# Side-chain recognition in a minibinder for a luciferase-like domain

The target is a luciferase-like domain-containing protein from Bacillales.

Target sequence: MKIEPLKLSVLDLVPVLEKANATFALEQAVELAQTAERLGYNRYWVAEHHDMPELACTAPEVLLAHIGAKTDRIRIGSGALLLPHYKPLKVVESFNLLASLYPGRIDLGMGRAPGGSAHVSMALSGNFLENVRQLPESLRGVTELLQGNFEFEGQRVSAARFPL

Starting binder sequence: MTVFIVFYGGKLYEARISGRLSTDDEVSVYVYETDDLLYVTVFSKGRAIVVEVDDPEDVEVTLEDDILRIRKGDYEVIIDLKSLN

Computed backbone of the complex, before any changes:
Amino acid sequence: MKIEPLKLSVLDLVPVLEKANATFALEQAVELAQTAERLGYNRYWVAEHHDMPELACTAPEVLLAHIGAKTDRIRIGSGALLLPHYKPLKVVESFNLLASLYPGRIDLGMGRAPGGSAHVSMALSGNFLENVRQLPESLRGVTELLQGNFEFEGQRVSAARFPL
Amino acid sequence: MTVFIVFYGGKLYEARISGRLSTDDEVSVYVYETDDLLYVTVFSKGRAIVVEVDDPEDVEVTLEDDILRIRKGDYEVIIDLKSLN
């Protein structure tokens, strides 16, 4: 099949099946990424959710570090990291670290959803609606950090080297 | 409304939903669109197959009899939605 302008990828919410647990769901995530790689898929993306027992991935950057070590070539990334819960500097630092570990393989997808209830969002990062209102500034921060142009209180701040 | 943002090739792309093609079964099909990219996403049971289109001019997406077809020029992806159950 000729699919060069059409590429296949996988998005994994890391579901916990009725008779299983989080450990098994995470093992299945690794197996899915390995299977997708063997079949020639372009990317594996993992989603982010919080306080939802049926979905096992709460920290994409942590799981991606594990999956990256268990795969050879497939691109891996967040689809999506929920930016309202993060400071931009920490996001870019984490993904630059992943890109240093797995050169040429890391994707950063960012979303605006809470990934859980309003209650858990408050515990995690505070007022979610305010965090979403600030999303344009957060995206500017991510962009500037990836480009090496970010300043905080008048001083240049850089993320770790080895850009995505 | 922006649904997600992808960093790709040194640029940020904002994606929005431009269509939804399947409901009512355990399989849902969404179309997400940026300025330069199209994603056709087929969700089933907490996982999705994503068809990525890097240059979406003249791409055709059809769903008929549970057969999803994505065609661009001489290239085609066919997904039998019943096979995902």
């Amino acid at each position: 099949m000729k699919i060069e302008p059409l590429k296949l990828s996988v998005l994994d919410l890391v579901p916990v099946l009725e008779k299983a647990n989080a450990t098994f769901a995470l093992e299945q995530a690794v197996e899915l990424a390995q299977t997708a790689e063997r079949l020639g898929y372009n990317r594996y993306w993992v989603a982010e959710h919080h306080d939802m027992p049926e979905l096992a991935c709460t920290a994409p950057e942590v799981l991606l570090a594990h999956i990256g070590a268990k795969t050879d070539r497939i691109r891996i990334g967040s689809g999506a990291l929920l930016l309202p819960h993060y400071k931009p500097l920490k996001v870019v630092e984490s993904f630059n670290l992943l890109a240093s570990l797995y050169p040429g393989r890391i994707d950063l997808g960012m979303g605006r959803a809470p990934g859980g209830s309003a209650h858990v969002s408050m515990a995690l990062s505070g007022n979610f609606l305010e965090n979403v209102r600030q999303l344009p500034e957060s995206l500017r921060g991510v962009t500037e950090l990836l480009q090496g142009n970010f300043e905080f209180e008048g001083q240049r701040v850089s993320a770790a080297r080895f850009p995505l | 409304m922006t649904v997600f943002i992808v960093f790709y090739g040194g640029k940020l792309y904002e994606a929005r939903i431009s269509g939804r093609l399947s409901t009512d079964d355990e399989v849902s099909v969404y179309v997400y669109e940026t300025d330069d990219l199209l994603y056709v996403t087929v969700f089933s049971k907490g996982r999705a197959i994503v068809v990525e289109v890097d240059d979406p001019e003249d791409v055709e997406v059809t769903l008929e009899d549970d057969i999803l077809r994505i065609r661009k020029g001489d290239y085609e992806v066919i997904i039998d939605l019943k096979s995902l159950n």

All structures and binding changes described here are computed predictions, not experimental observations.

1. Val6Ser + Arg47Lys + Glu52Ala sends predicted affinity sharply down. No reliable complex emerges. In the parent sequence, Arg47 forms a salt bridge with target Asp12, while Glu52 pairs with target Arg43 and hydrogen-bonds to target Ser9 and Asn42. Alanine cannot supply these side-chain bonds, a plausible cause, though the edits are not tested separately.

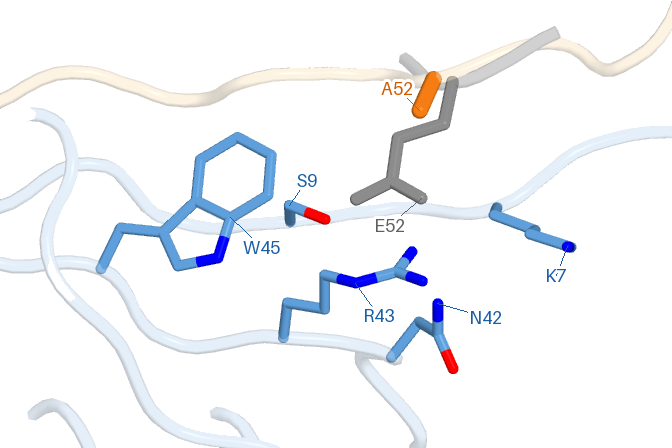
Glu52Ala near target Lys7, Ser9, Asn42 and Arg43, with the old side chain gray, the new one orange and target residues blue. Each close-up shows one of several predicted models, with close polar atoms joined by dashes; only those that persist from model to model count as bonds in the text.

2. Relative to the parent sequence, Arg47Gln + Ala48Gln + Ile49Glu makes a much poorer predicted binder. Its placement is uncertain. The edits fall in a strand that pairs with the target, where Ala48 bonds to the backbone of target Leu11. Neutral Gln47 cannot keep the salt bridge, and Glu49 may bring charge into a hydrophobic setting.

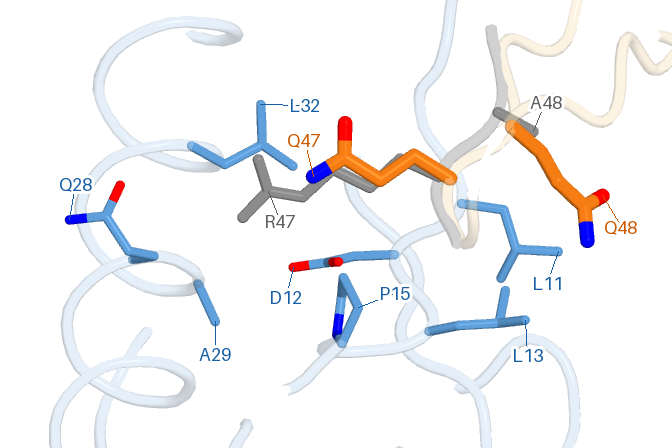
Arg47Gln and Ala48Gln near target Leu11, Asp12, Pro15 and Leu32.

3. With Val6Ser + Glu52Ala + Val53Met introduced, predicted affinity falls steeply. Again there is no dependable pose, so the fate of Val53's contact with target Leu6 is unknown. Arg47 is intact this time, which casts suspicion on the two edits shared with variant 1.

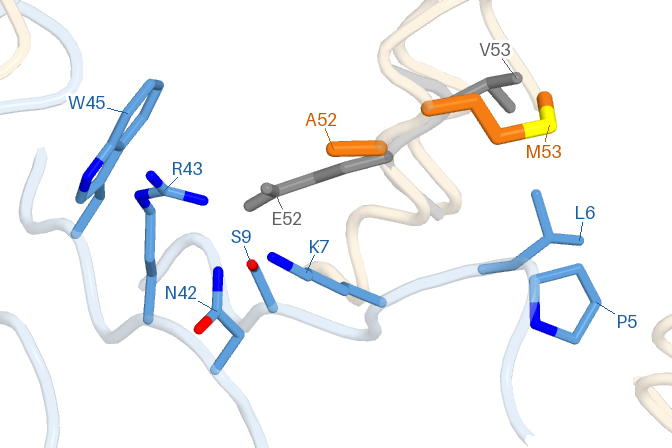
Glu52Ala and Val53Met near target Leu6, Lys7, Ser9 and Arg43.

4. Modeled next is Ile5Tyr + Phe7Met + Val50Thr, which appears to leave binding about the same. Tyr5 adds packing against target Met110 and Leu135, while Met7 trades target Leu164 for Leu108 and Met110. Thr50 keeps its backbone bond to target Ser9 but no longer packs there. Gains and losses may cancel, and the parent sequence stays.

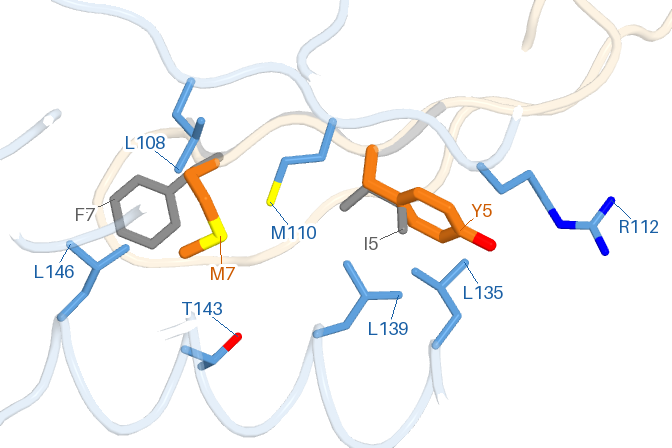
Ile5Tyr and Phe7Met among target Leu108, Met110, Leu135, Leu139 and Leu146.

5. For Ile5Trp + Val50Ile + Ile70Val, the model expects binding to rise. Trp5 keeps the backbone bond to target Met110 and the contact with target Leu139, and now also lies against target Met110, Gly111 and Arg112. Ile50 preserves valine's contacts, Val70 recedes from target Leu6, and binder Arg47 gains a bond to the backbone of target Gln28. The broad indole ring is the likeliest contributor, although it is not isolated. This variant becomes the parent sequence.

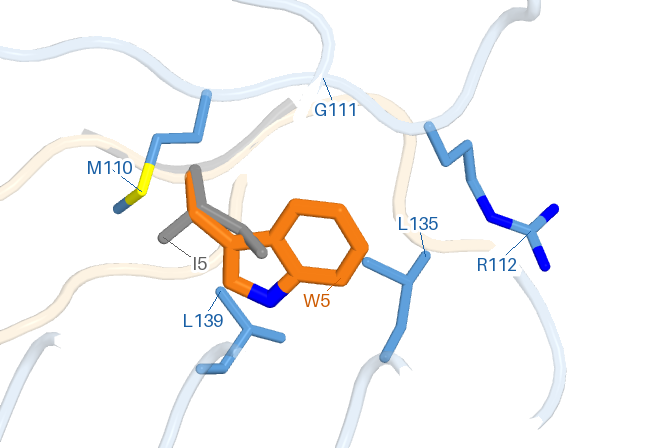
Ile5Trp beside target Met110, Gly111, Arg112 and Leu139.

6. Met1Lys + Ile50Val + Glu52Phe registers a large drop in predicted affinity. Phe52 retains the backbone bond to target Lys7 but loses the salt bridge and hydrogen bonds to target Arg43, Ser9 and Asn42. Met1 was only grazing the target, and Val50 restores the starting residue, so the missing carboxylate is the most probable cause.

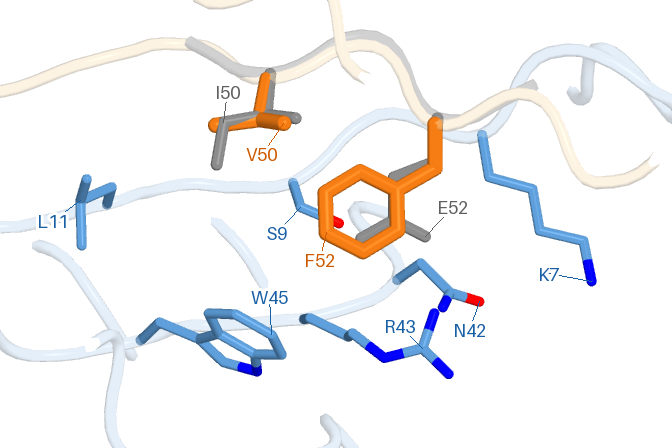
Glu52Phe and Ile50Val near target Lys7, Ser9, Asn42 and Arg43.

7. Compared with the parent sequence, Trp5Lys + Leu12Asn + Ala48Leu yields a far weaker predicted binder. Trp5 and Leu12 both rested on target Leu139, and their polar replacements make no lasting contact. Binder Phe7 also loses its backbone bond to target Leu108, while Leu48 holds on to target Leu11. The binder's first strand seems to need hydrophobic support to stay docked.

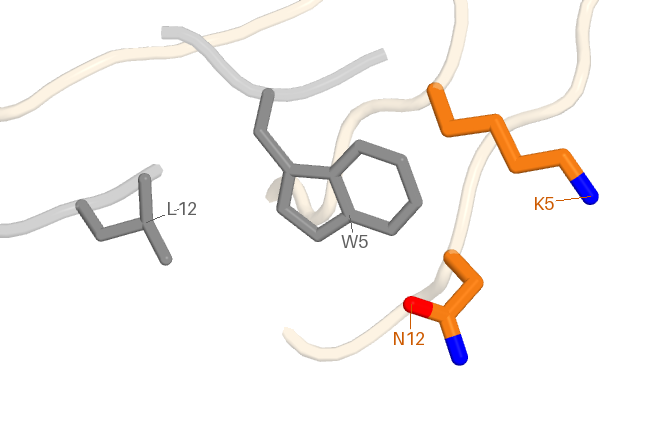
Trp5Lys and Leu12Asn, with the old binder laid onto the new pose and no target residue near enough to draw.

8. With Val6Gly + Phe7Tyr + Ile50Phe in place, predicted affinity holds roughly steady. Tyr7 adds target Leu164, and Phe50 reaches target Val10, Leu11 and Trp45, while Gly6 gives up only a faint contact. However, binder Leu12 and Ala48 lose their packing and Arg47 loses its bond to target Gln28, perhaps offsetting the gains. The parent sequence is retained.

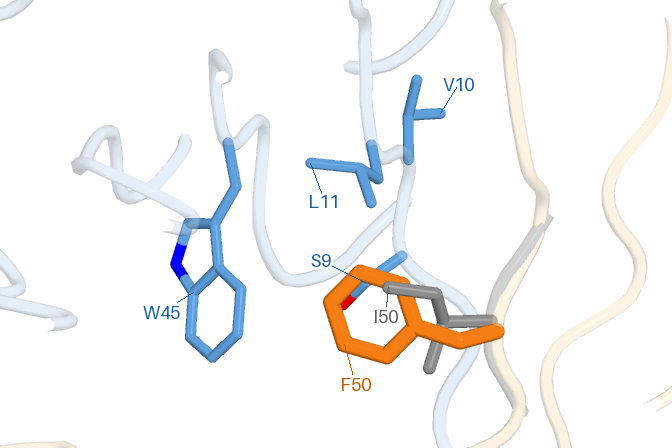
Ile50Phe against target Ser9, Val10, Leu11 and Trp45.

9. The model is given Val3Trp + Gly10Asn + Val51Met, which appears to impair binding. Trp3 remains as peripheral as valine was, the backbone of Asn10 bonds to target Gln147, and Met51 settles against target Leu8. The one noted loss is binder Arg47's bond to target Gln28, which variant 8 also lacks, so the contacts do not explain the decline.

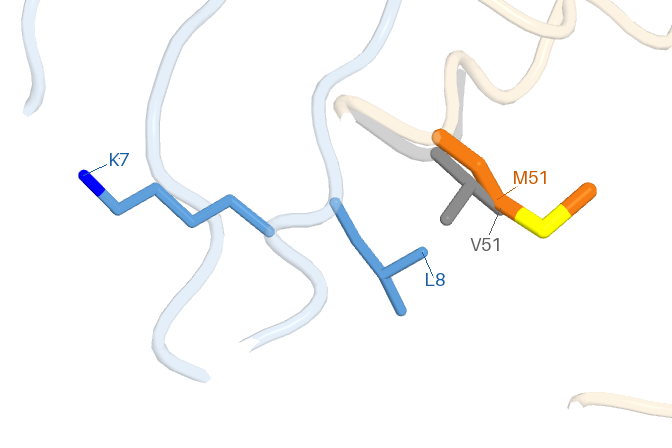
Val51Met beside target Lys7 and Leu8.

10. For Phe4Pro + Ile50Phe + Glu76Thr, binding is expected to fall substantially. Phe50 makes the same contacts as in variant 8, with the same losses elsewhere, and position 76 stays marginal. That points toward Pro4. It touches target Gly111, but proline lacks an amide hydrogen and may distort the strand next to binder Trp5.

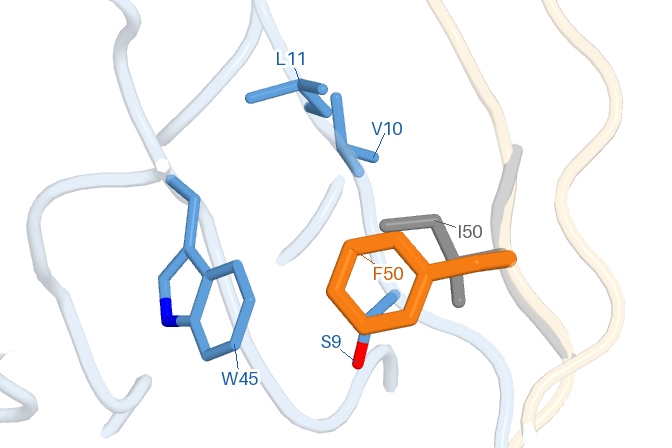
Ile50Phe with target Ser9, Val10, Leu11 and Trp45.

11. Ala48Leu + Val70Trp + Tyr75Phe takes predicted affinity far down. The model finds no convincing arrangement. In the parent sequence, Ala48 sits against target Leu11, Val70 just reaches target Leu6, and Tyr75 covers target Glu4, Pro5 and Leu6. The two enlarged side chains may crowd the interface or the binder's own fold, but this is conjecture.

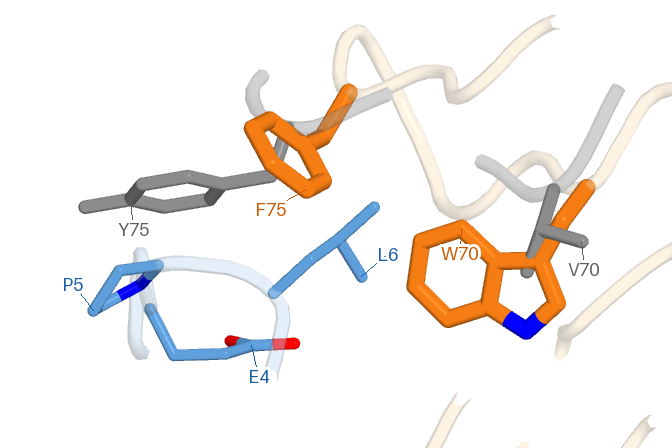
Tyr75Phe and Val70Trp near target Glu4, Pro5 and Leu6.

12. Relative to the parent sequence, Val6Gln + Phe7Trp + Tyr30Glu makes a better predicted binder. Gln6 packs against target Trp45, which valine only brushed. Trp7 keeps the backbone bond to target Leu108 and extends its packing from target Leu146 to Thr143 and Leu164. Position 30 has no stable target contact either way, so the gain probably comes from fuller coverage at positions 6 and 7. This variant becomes the parent sequence.

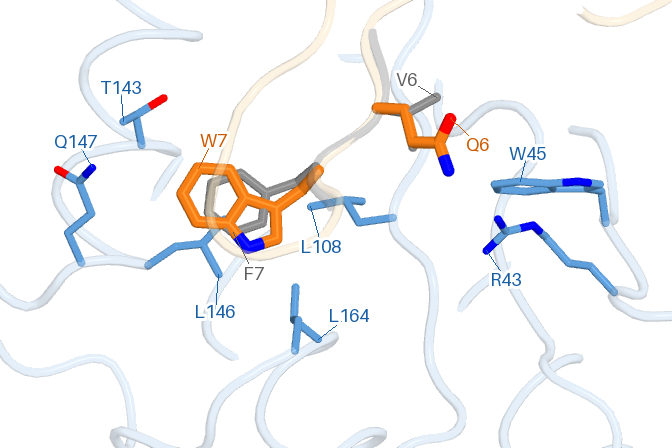
Phe7Trp and Val6Gln near target Trp45, Leu108, Thr143, Leu146 and Leu164.

13. With Phe4Gln + Val53Ser + Lys72Arg introduced, predicted affinity falls. Gln4 gains a backbone bond to target Met110 and packs against target Arg112. Arg72 leaves target Pro5 for Ile3 and Leu6, and bonds to the backbone of target Glu4. The small, polar Ser53 largely releases target Leu6, a possible cost that the new bonds do not repay.

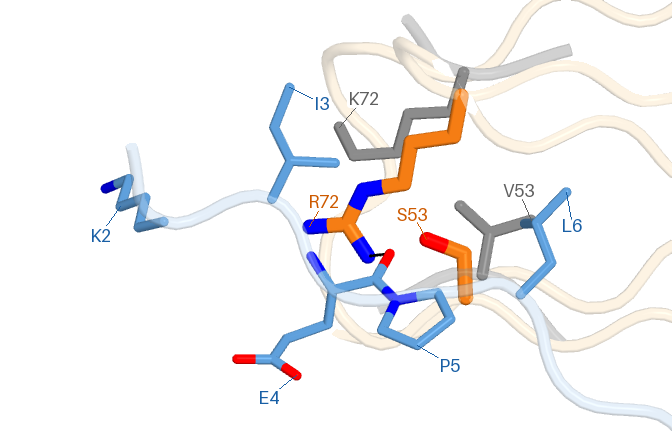
Lys72Arg and Val53Ser along target Ile3, Glu4, Pro5 and Leu6.

14. The next case, Phe4Gln + Val59Ala + Lys72Arg, appears in the model to weaken binding. Gln4 and Arg72 form the same new bonds, position 59 stays off the interface, and binder Arg47 and Glu52 lose packing against target Pro15 and Ser9, respectively. Since Val53 is intact, the two shared edits become the suspects, though their own contacts show no clear defect.

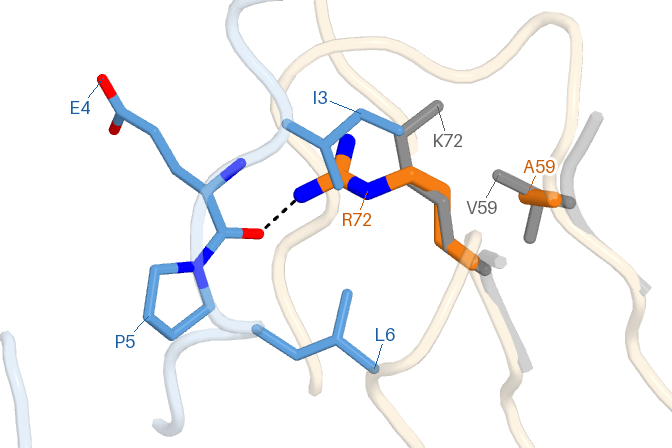
Lys72Arg and Val59Ala, with target Ile3, Glu4, Pro5 and Leu6.

15. For Ala48Val + Glu52Arg + Glu76Asp, the model expects a steep fall in binding. Val48 keeps alanine's contacts and Asp76 remains peripheral. Arg52 loses glutamate's side-chain bonds and places a positive charge beside target Lys7 and Arg43. Attraction turning to repulsion is the likely explanation.

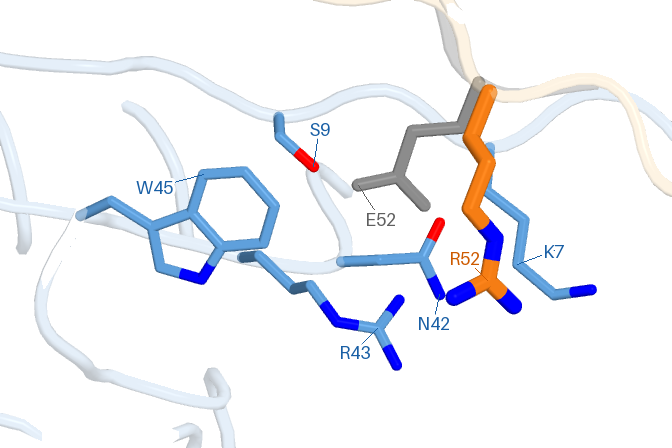
Glu52Arg near target Lys7, Ser9, Asn42 and Arg43.

The best design is variant 12, which carries Ile5Trp + Val6Gln + Phe7Trp + Tyr30Glu + Val50Ile + Ile70Val. It is predicted to bind far better than the starting binder, with a confidently modeled interface.

Final binder sequence: MTVFWQWYGGKLYEARISGRLSTDDEVSVEVYETDDLLYVTVFSKGRAIIVEVDDPEDVEVTLEDDILRVRKGDYEVIIDLKSLN

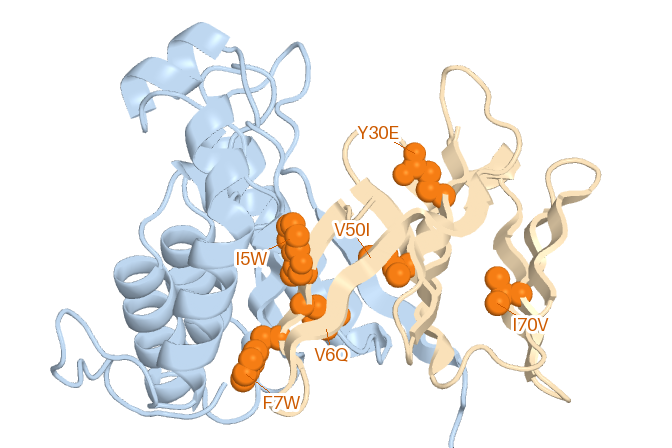
The final complex, with the target pale blue, the binder pale orange and side chains that differ from the start shown as orange spheres.

The predictions favor a binder that pairs with the target through two strands. Binder positions 5 and 7 bond to the backbone of target Met110 and Leu108, and positions 48, 50 and 52 to that of target Leu11, Ser9 and Lys7. Tryptophans at 5 and 7, supported by Leu12, suit the hydrophobic surface around target Leu139 and Leu146, while Gln6 reaches target Trp45. Position 50 accepts several side chains, with isoleucine in the best design.

On the charged sites, the predictions favor binder Arg47, Glu52 and Asp54 opposite target Asp12, Arg43 and Lys7. Binder Val53, Tyr75 and Val77 provide nonpolar cover for target Leu6. They disfavor replacing Glu52 or Arg47, enlarging Ala48, putting proline at 4, or placing lysine at 5 and asparagine at 12, although each of these is tested only alongside other edits. Added contacts alone do not ensure better predicted binding.